Side-chain changes in a nanobody designed against a PilZ domain-containing protein

The surface that the nanobody covered on its target, a PilZ domain-containing protein from Nitrospirota, consisted mainly of two loops and the neighbouring strands, and presented a mixture of aromatic, aliphatic and charged side chains. All structures and binding effects described here were model predictions, and experiments might show something different.

Target sequence: MKYPVSSSLRHKGKVLELDAAREVVTLMGINGEPIGSLSWDFVIDQILAYRKPPVQKEVRSEPRISLAFKVRYNTPEGQRFESRAGGIGGGGLFIESQAPLPVGTKLAMEFSLPEQPSEWLPAKGVVAWVCPKADQYTFSPGMGVRFSDINPDTRDRILKLVKMVQGTGRAA

Starting binder sequence: EVQLVESGGGLVQTGDSLRLSCAASGSNVNYKTMAWFRQAPGKQRELVARVYPDGEPAYADFAKVRFTISRDTAKQTVYLQMSSLRPEDTAVYYCAVKDGFTPYWGQGTQVTVSS

The two are predicted to dock like this:
């Protein structure tokens, strides 16, 4: 079943397609192209995480930016990769890959922020969604990774970068 | 909000070259990945090339040999140099930038390659 987004200022015209047999939700672009998919287990886990007491609600609204970062990551099997990352925010990032890893894969990561490019910041994450082909939303095939363990100081540095990039536009 | 204005399209013959330009204004795009997409009649819009803030390019398979993407950060402009053009390259070419995962488009510039 398809559910168009009609009221979101950022996402108007996109469509959520629910596949009950596969238990997958697929995001469809404005032109009807598939952007990526999430399992219902992942979606349910995210919803349950946002049911926490009201004092915690504000952490779920973290913005993301289209900065390109370098990232290194290891799979549980010990394979090591280097790539670029983008779409970064306090909750996660998008890792570019011609062969993205399956949803649910745990990653040990290091990434380099542009303000100190020689410094490598560790994090752990889980592959939350996959984009198998480049499209207008990712510009590259790859995978969205949700942070499962990240130093609070590192998260604050990411949030500062997000504010700085959003605040440096020509609107001033 | 960012504005993107493409130029440089036109009617050319098979084997010719064209250079497309995309000027950005209304927002600072120097920290963002920029891209060219194209849409042929009756087909879906497809990525041609992208260029990272540091100037490193990446290409769709069909574009790797014949097309070059580059950027001039001082002018906030991205370029697509197209060589050895073929009739199948006929399309509207769109410049793109994204804020997070929200794409912004130019108006497009028509490239027509005759046999």
């Amino acid at each position: 079943m398809k559910y168009p987004v009609s009221s979101s200022l950022r996402h108007k015209g996109k469509v959520l397609e629910l596949d009950a047999a596969r238990e997958v939700v697929t995001l469809m672009g404005i032109n009807g192209e598939p952007i990526g998919s999430l399992s219902w287990d992942f979606v349910i886990d995210q919803i349950l995480a946002y049911r926490k007491p009201p004092v915690q609600k504000e952490v779920r609204s973290e913005p993301r930016i289209s900065l390109a970062f370098k990232v290194r990551y290891n799979t549980p099997e010990g394979q090591r990769f280097e790539s670029r990352a983008g779409g970064i925010g306090g909750g996660g990032l998008f890792i570019e890959s011609q062969a993205p890893l399956p949803v649910g894969t745990k990653l040990a990561m290091e990434f380099s922020l542009p303000e100190q490019p020689s410094e490598w910041l560790p994090a752990k994450g889980v592959v939350a969604w996959v984009c198998p082909k480049a499209d207008q939303y990712t510009f590259s095939p790859g995978m969205g990774v949700r942070f499962s363990d990240i130093n609070p100081d590192t998260r604050d540095r990411i949030l500062k970068l997000v504010k700085m990039v959003q605040g440096t536009g020509r609107a001033a | 909000e960012v504005q993107l204005v493409e130029s440089g399209g036109g009617l050319v013959q098979t084997g010719d070259s064209l250079r497309l330009s995309c000027a950005a204004s209304g927002s600072n795009v120097n920290y963002k990945t920029m891209a060219w997409f194209r849409q042929a009649p009756g087909k879906q819009r497809e990525l041609v090339a992208r260029v990272y803030p540091d100037g490193e390019p990446a290409y769709a398979d069909f574009a790797k040999v014949r097309f070059t993407i580059s950027r001039d950060t001082a002018k906030q402009t991205v370029y697509l140099q197209m060589s050895s053009l073929r009739p199948e390259d006929t399309a509207v070419y769109y410049c793109a930038v994204k804020d997070g995962f929200t794409p912004y488009w130019g108006q497009g510039t028509q490239v027509t390659v005759s046999s």

Residues were numbered sequentially along each chain, without an antibody scheme. At the start, binder Thr33, Ala35, Phe37, Arg50, Ala96 and Lys98 surrounded target Phe139. The binder's CDR2 loop faced target Arg84 and Glu96, while Phe101 in CDR3 lay against target Phe94 and Trp129. Each mutant was made from, and compared with, the best design so far, called the template.

With p.Asn28Asp + p.Thr33Ser + p.Met34Ala, all in CDR1, the binder was expected to bind less tightly. Asp28 gained a contact with target Thr168, Ser33 stayed on target Phe139, and position 34 remained marginal to the interface. Binder Arg50, however, lost its hydrogen bond to the Phe139 backbone and its packing against target Ser140. Shortening Met34, normally a core residue, may have disturbed this region.

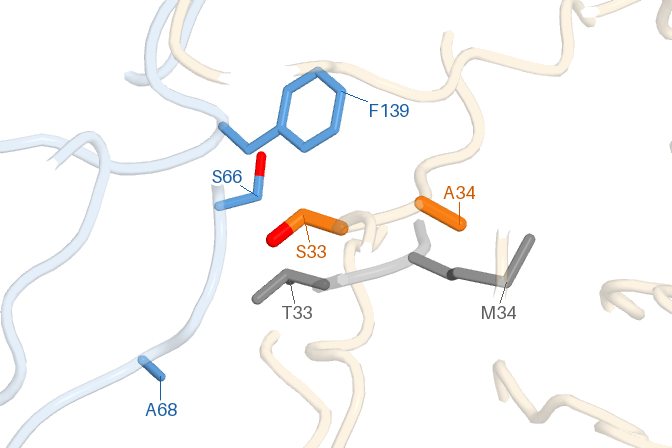
Changes p.Thr33Ser + p.Met34Ala near target Ser66, Ala68 and Phe139, with old side chains in gray, new ones in orange and target residues in blue. Dashes in these pictures mark polar contacts in a single prediction; some don't hold up in repeat predictions, and the text doesn't count them.

Introduced into the binder, p.Tyr31Phe + p.Tyr52Leu improved the predicted affinity, and this mutant became the template. In CDR1, Phe31 kept the contact with target Leu67 and added Val165. In CDR2, Leu52 gave up the tyrosine's packing and hydrogen bond with target Glu96 and lay against target Ala68 and Arg84. The added nonpolar contact may have outweighed this loss and others at binder Arg50 and Lys98, although neither change was tested alone.

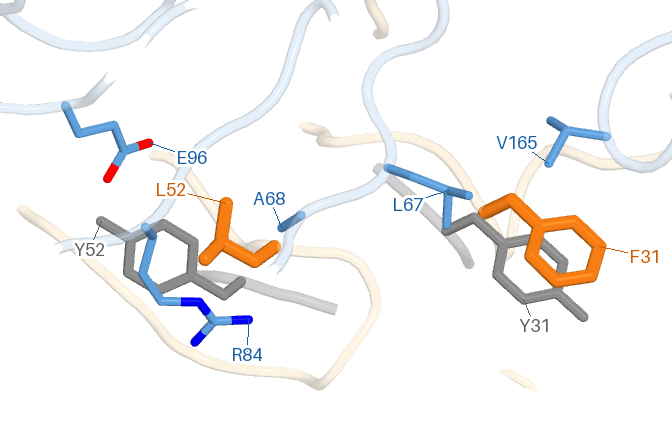
Changes p.Tyr31Phe + p.Tyr52Leu with target Leu67, Ala68, Arg84, Glu96 and Val165.

The computed effect of p.Pro53Ile + p.Asp99Ala + p.Phe101Tyr on binding was a large reduction, and the mutant could not be placed reliably on the target. In the template, Pro53 and Asp99 only grazed the surface, whereas Phe101 nestled among target Arg64, Gly87, Phe94, Trp129 and Tyr137. A hydroxyl may have suited that largely nonpolar site poorly, but the other changes could also have reshaped their loops.

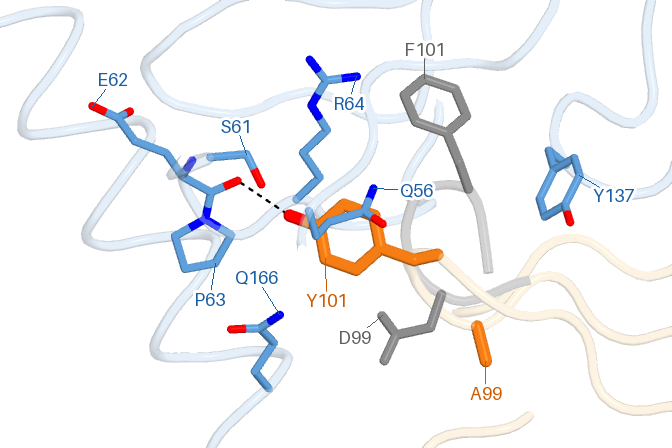
Changes p.Asp99Ala + p.Phe101Tyr with target residues including Pro63, Arg64 and Tyr137.

With p.Asp54Ser in place, predicted binding was much weaker than for the template. This CDR2 aspartate had formed a salt bridge with target Arg84, and no dependable complex emerged with the neutral serine. Because the change was made alone, it pointed to that charge pair as an important anchor.

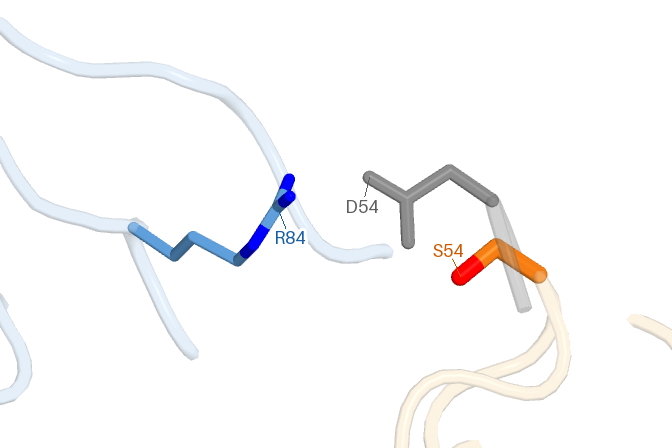
Change p.Asp54Ser beside target Arg84.

With p.Phe31Lys + p.Asp54Tyr + p.Phe101Asp, the binder was expected to bind far less tightly. Its position became uncertain, so only the old contacts offered an explanation. The changes removed a salt-bridge partner of target Arg84 and put charges where phenyl rings had met target Leu67 and Val165 on one side and Phe94 and Trp129 on the other. Any of these could have been costly.

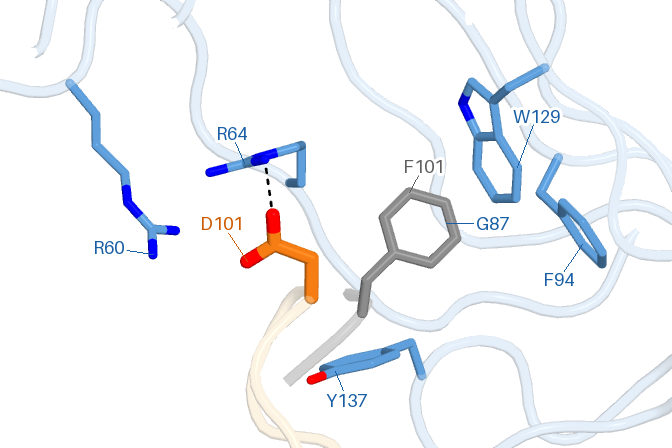
Change p.Phe101Asp with target Arg64, Gly87, Phe94, Trp129 and Tyr137.

Introducing p.Phe31Tyr + p.Pro103Val severely compromised the predicted affinity and left no well-defined binding mode. Phe31 had contacted target Leu67 and Val165, and Pro103 in CDR3 had rested on target Gln136 and Tyr137. Since the starting design had accommodated Tyr31, the likelier cause was loss of the proline, whose ring restricts the backbone.

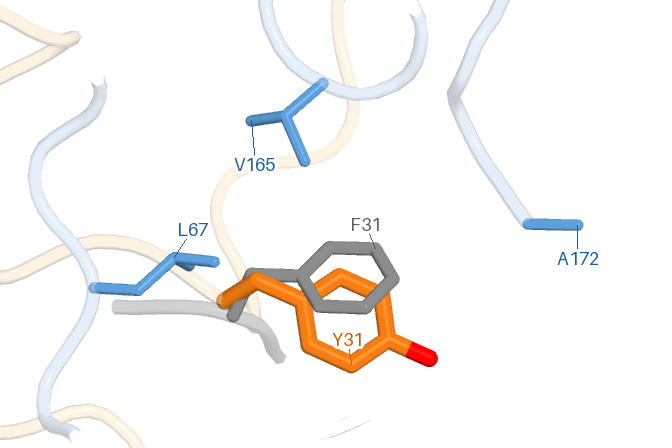
Change p.Phe31Tyr with target Leu67, Val165 and Ala172.

The modelled effect of p.Phe31Tyr + p.Lys32Trp + p.Glu56Asp was an improvement in binding, and all three changes were carried forward. Tyr31 retained the packing against target Leu67 and Val165 and made a backbone-to-backbone hydrogen bond with Leu67. Trp32, like the lysine, only brushed target Ser66, and the shorter Asp56 preserved the salt bridge to target Arg84. Elsewhere, the backbone of binder Gly100 gained a hydrogen bond to Ser66, and binder Lys98 regained contact with target Tyr137. The loops may have seated better, but no single change could be credited.

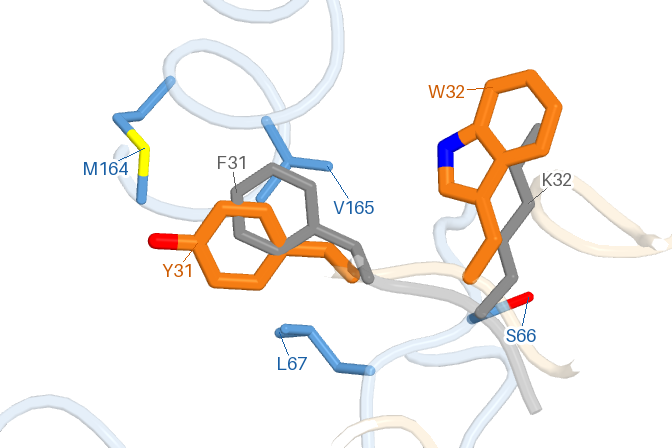
Changes p.Phe31Tyr + p.Lys32Trp with target Ser66, Leu67, Met164 and Val165.

With p.Lys98Phe in CDR3, computed binding was far weaker than for the new template. The lysine had run along target Tyr137, Thr138 and Phe139 while its backbone hydrogen-bonded to target Ser66. The mutant had no trustworthy placement, possibly because a rigid ring could not follow the path of a slender, flexible chain.

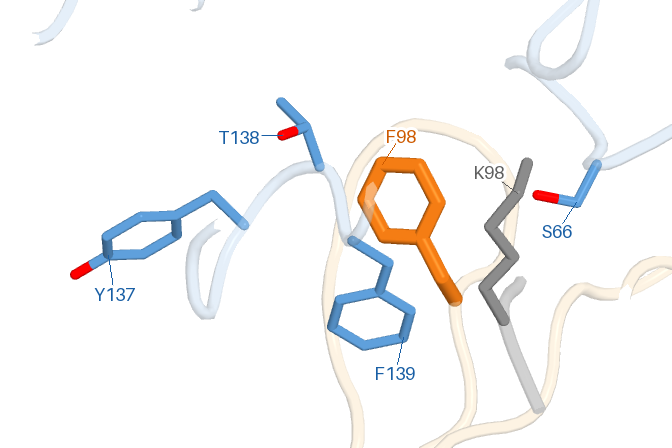
Change p.Lys98Phe with target Ser66, Tyr137, Thr138 and Phe139.

With p.Ala96Thr + p.Pro103Ile, both in CDR3, the binder was expected to bind much less tightly, and its orientation was unresolved. Ala96 had adjoined target Phe139, where a branched residue may have lacked room. Replacing Pro103, which had lain on target Gln136 and Tyr137, again accompanied a large loss, though again alongside another change.

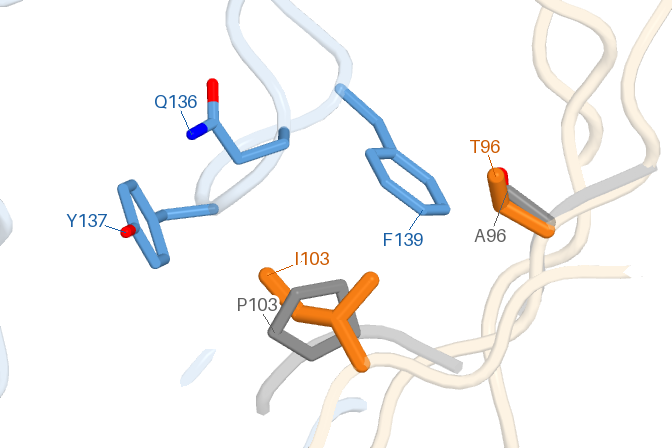
Changes p.Ala96Thr + p.Pro103Ile, laid onto the template's pose, with target Gln136, Tyr137 and Phe139.

Introduced together, p.Thr33Tyr + p.Ala35Phe + p.Pro53Trp gave a greatly reduced predicted affinity. In the template, Thr33 and Ala35 had touched target Phe139, and Pro53 had touched target Leu67 and Ala68. No credible complex was obtained, and large aromatic groups at these compact positions plausibly overfilled the interface.

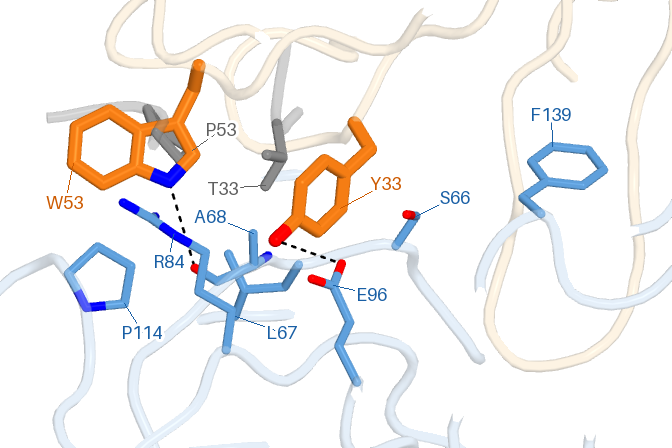
Changes p.Thr33Tyr + p.Pro53Trp with target residues including Leu67, Ala68, Arg84 and Phe139.

The predicted effect of p.Gly26Asp + p.Pro53Ala + p.Asp54Glu was a steep fall in binding, with no reliable geometry to inspect. Gly26 in CDR1 had scarcely reached target Ala172, while Pro53 had met target Leu67 and Ala68 and Asp54 had paired with target Arg84. Keeping a negative charge at position 54 was not sufficient here. The longer glutamate, or altered backbone preferences at the other sites, may have been responsible.

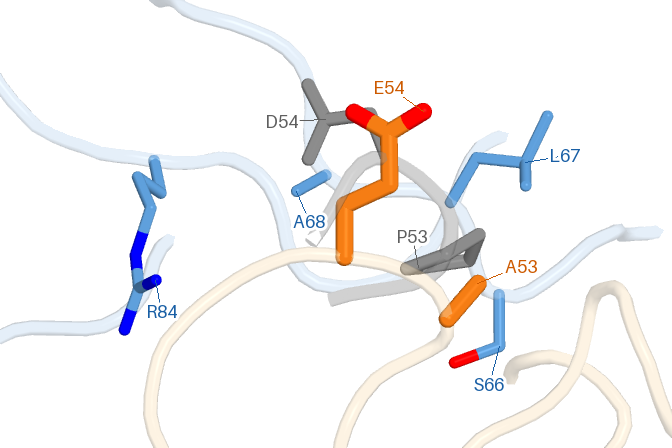
Changes p.Pro53Ala + p.Asp54Glu with target Ser66, Leu67, Ala68 and Arg84.

With p.Arg50Pro in place, modelled binding was much weaker than for the template, and the complex was poorly defined. Arg50, at the start of CDR2, had formed a salt bridge with target Glu96 and flanked target Phe139. Proline offered neither the charge nor the reach, and may also have distorted the binder's strand.

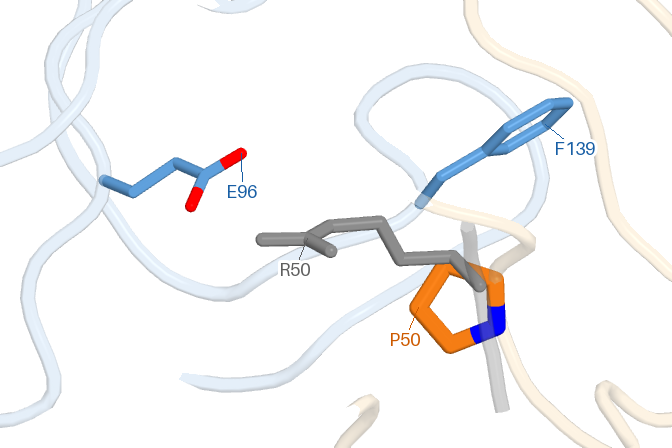
Change p.Arg50Pro with target Glu96 and Phe139.

With p.Phe101Leu, the binder was expected to bind less tightly. The phenyl ring had fitted against target Arg64, Gly87, Phe94, Trp129 and Tyr137, whereas leucine made only glancing contact with Arg64, Trp129 and Tyr137. Binder Tyr31 also lost its backbone hydrogen bond with target Leu67. Hydrophobicity alone therefore seemed insufficient at a site suited to a broad, flat ring.

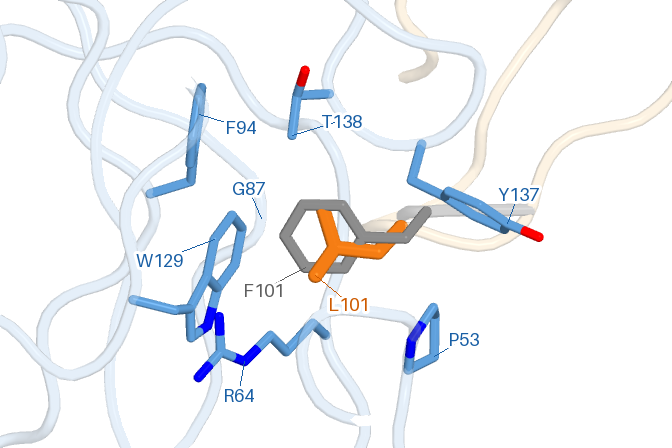
Change p.Phe101Leu with target Arg64, Gly87, Phe94, Trp129 and Tyr137.

Introducing p.Thr33Ile + p.Asp56Tyr compromised the computed affinity. Ile33 kept the contact with target Phe139 and added Ser66, and binder Lys98 gained a hydrogen bond to the backbone of target Tyr137. Tyr56 still lay against target Arg84 but could not form the aspartate's salt bridge. That loss may have outweighed the gains, although a cost from isoleucine was not excluded.

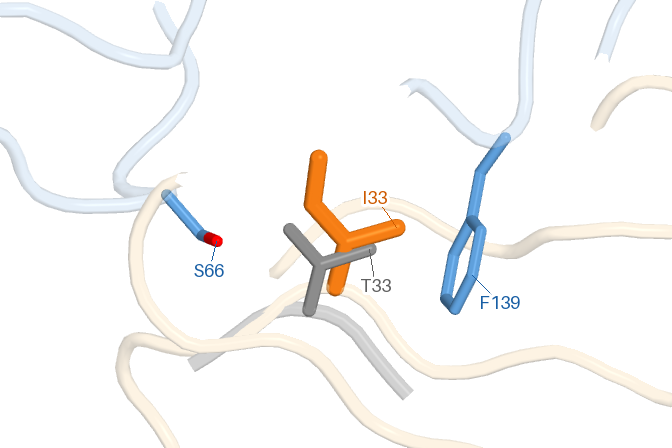
Change p.Thr33Ile with target Ser66 and Phe139.

The predicted effect of p.Thr33His on binding was a large improvement, and the mutant became the template. Threonine had contacted only target Phe139, whereas histidine also reached target Ser66 and hydrogen-bonded to the backbone of target Leu67. The gain came despite lost packing of binder Leu47, Asp56 and Phe101 against target Phe139, Arg84 and Tyr137, respectively. The imidazole probably helped by combining a compact ring with a well-placed polar group, thereby engaging both target loops.

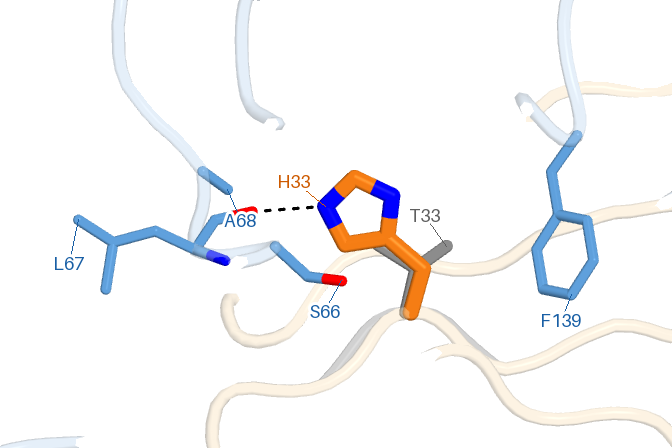
Change p.Thr33His with target Ser66, Leu67, Ala68 and Phe139.

With p.His33Thr + p.Leu52Phe + p.Phe101Tyr in place, predicted binding was far weaker than for this template. Thr33 stayed on target Phe139 and hydrogen-bonded to the backbone of target Ser66, but the bonds from binder positions 31 and 33 to target Leu67 disappeared. Phe52 added contact with target Glu96, while Tyr101 lost target Gly87 and binder Pro53 lost target Ala68. Given the preceding result, removing the histidine probably contributed.

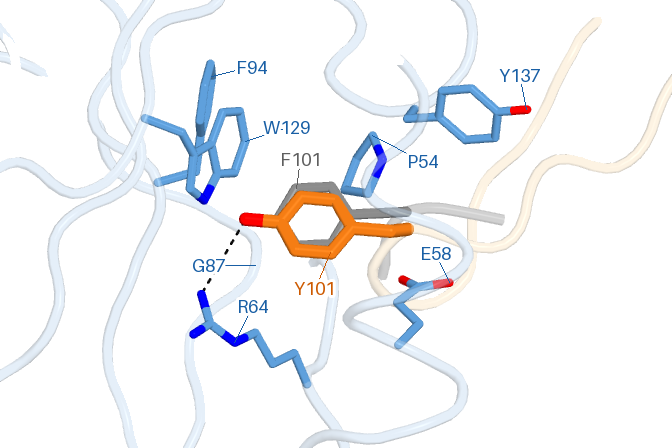
Change p.Phe101Tyr with target Arg64, Gly87, Phe94, Trp129 and Tyr137.

With p.Tyr31Arg + p.Asp54Ser, the binder was expected to bind far less tightly, and it found no convincing position. Serine again removed a charge partner of target Arg84, a change that had been damaging by itself. Any further cost of arginine beside the nonpolar target residues Leu67 and Val165 could not be separated out.

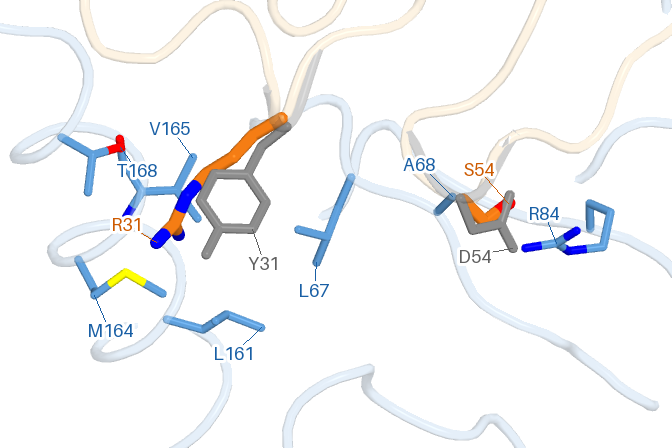
Changes p.Tyr31Arg + p.Asp54Ser, laid onto the template's pose, with target residues including Leu67, Arg84 and Val165.

Introduced into the binder, p.Asn28Met + p.Tyr31Asn + p.Phe101Tyr sharply lowered the predicted affinity. Position 28, previously at the fringe near target Thr168 and Gly169, now met target Val165. Asn31, however, only skimmed target Ser66, Leu67 and Val165 and lacked the backbone hydrogen bond, and binder Pro53 also lost Leu67. Tyr101 again failed to contact target Gly87. A poorer fit at both aromatic positions was a plausible explanation.

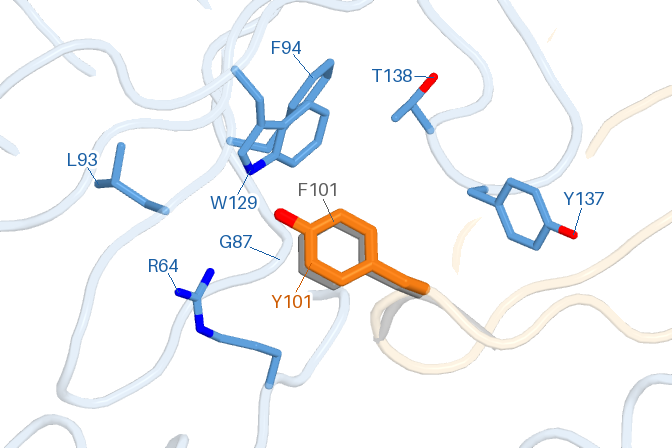
Change p.Phe101Tyr, with the template laid onto the mutant's pose, near target Arg64, Gly87, Phe94 and Trp129.

The best design overall carried p.Lys32Trp + p.Thr33His + p.Tyr52Leu + p.Glu56Asp, position 31 having returned to tyrosine. It was predicted to bind far better than the starting design, and its interface was modelled with confidence.

Final binder sequence: EVQLVESGGGLVQTGDSLRLSCAASGSNVNYWHMAWFRQAPGKQRELVARVLPDGDPAYADFAKVRFTISRDTAKQTVYLQMSSLRPEDTAVYYCAVKDGFTPYWGQGTQVTVSS

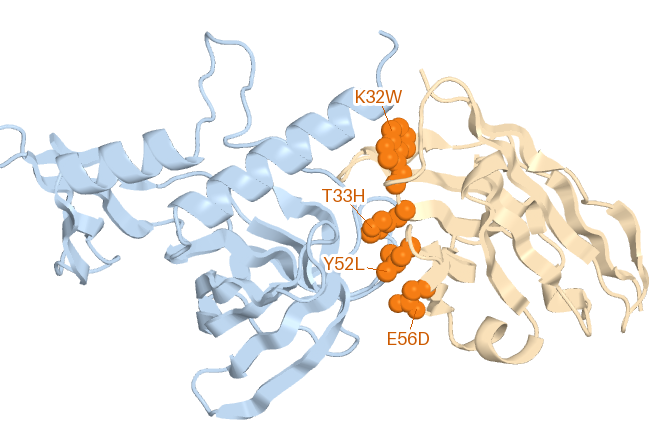
The whole final complex, with the target in pale blue, the binder in pale orange and the side chains that differ from the start as orange spheres.

Overall, the predictions favored a binder that enclosed target Phe139, hydrogen-bonded to target Ser66 and Leu67, and matched the neighbouring charges. Single changes gave the clearest support to binder His33 between the target loops, Asp54 opposite target Arg84, slender Lys98 along target Tyr137 to Phe139, and Phe101 against target Phe94 and Trp129. Binder Arg50, opposite target Glu96, was also favored, though compared only with proline. Combined changes gave weaker support to an aromatic residue at binder position 31, leucine at 52, an acid at 56, alanines at 35 and 96, and prolines at 53 and 103. The predictions disfavored removing the salt bridges, crowding target Phe139, replacing those prolines, or exchanging the binder's rings at 31 and 101 for smaller or charged side chains.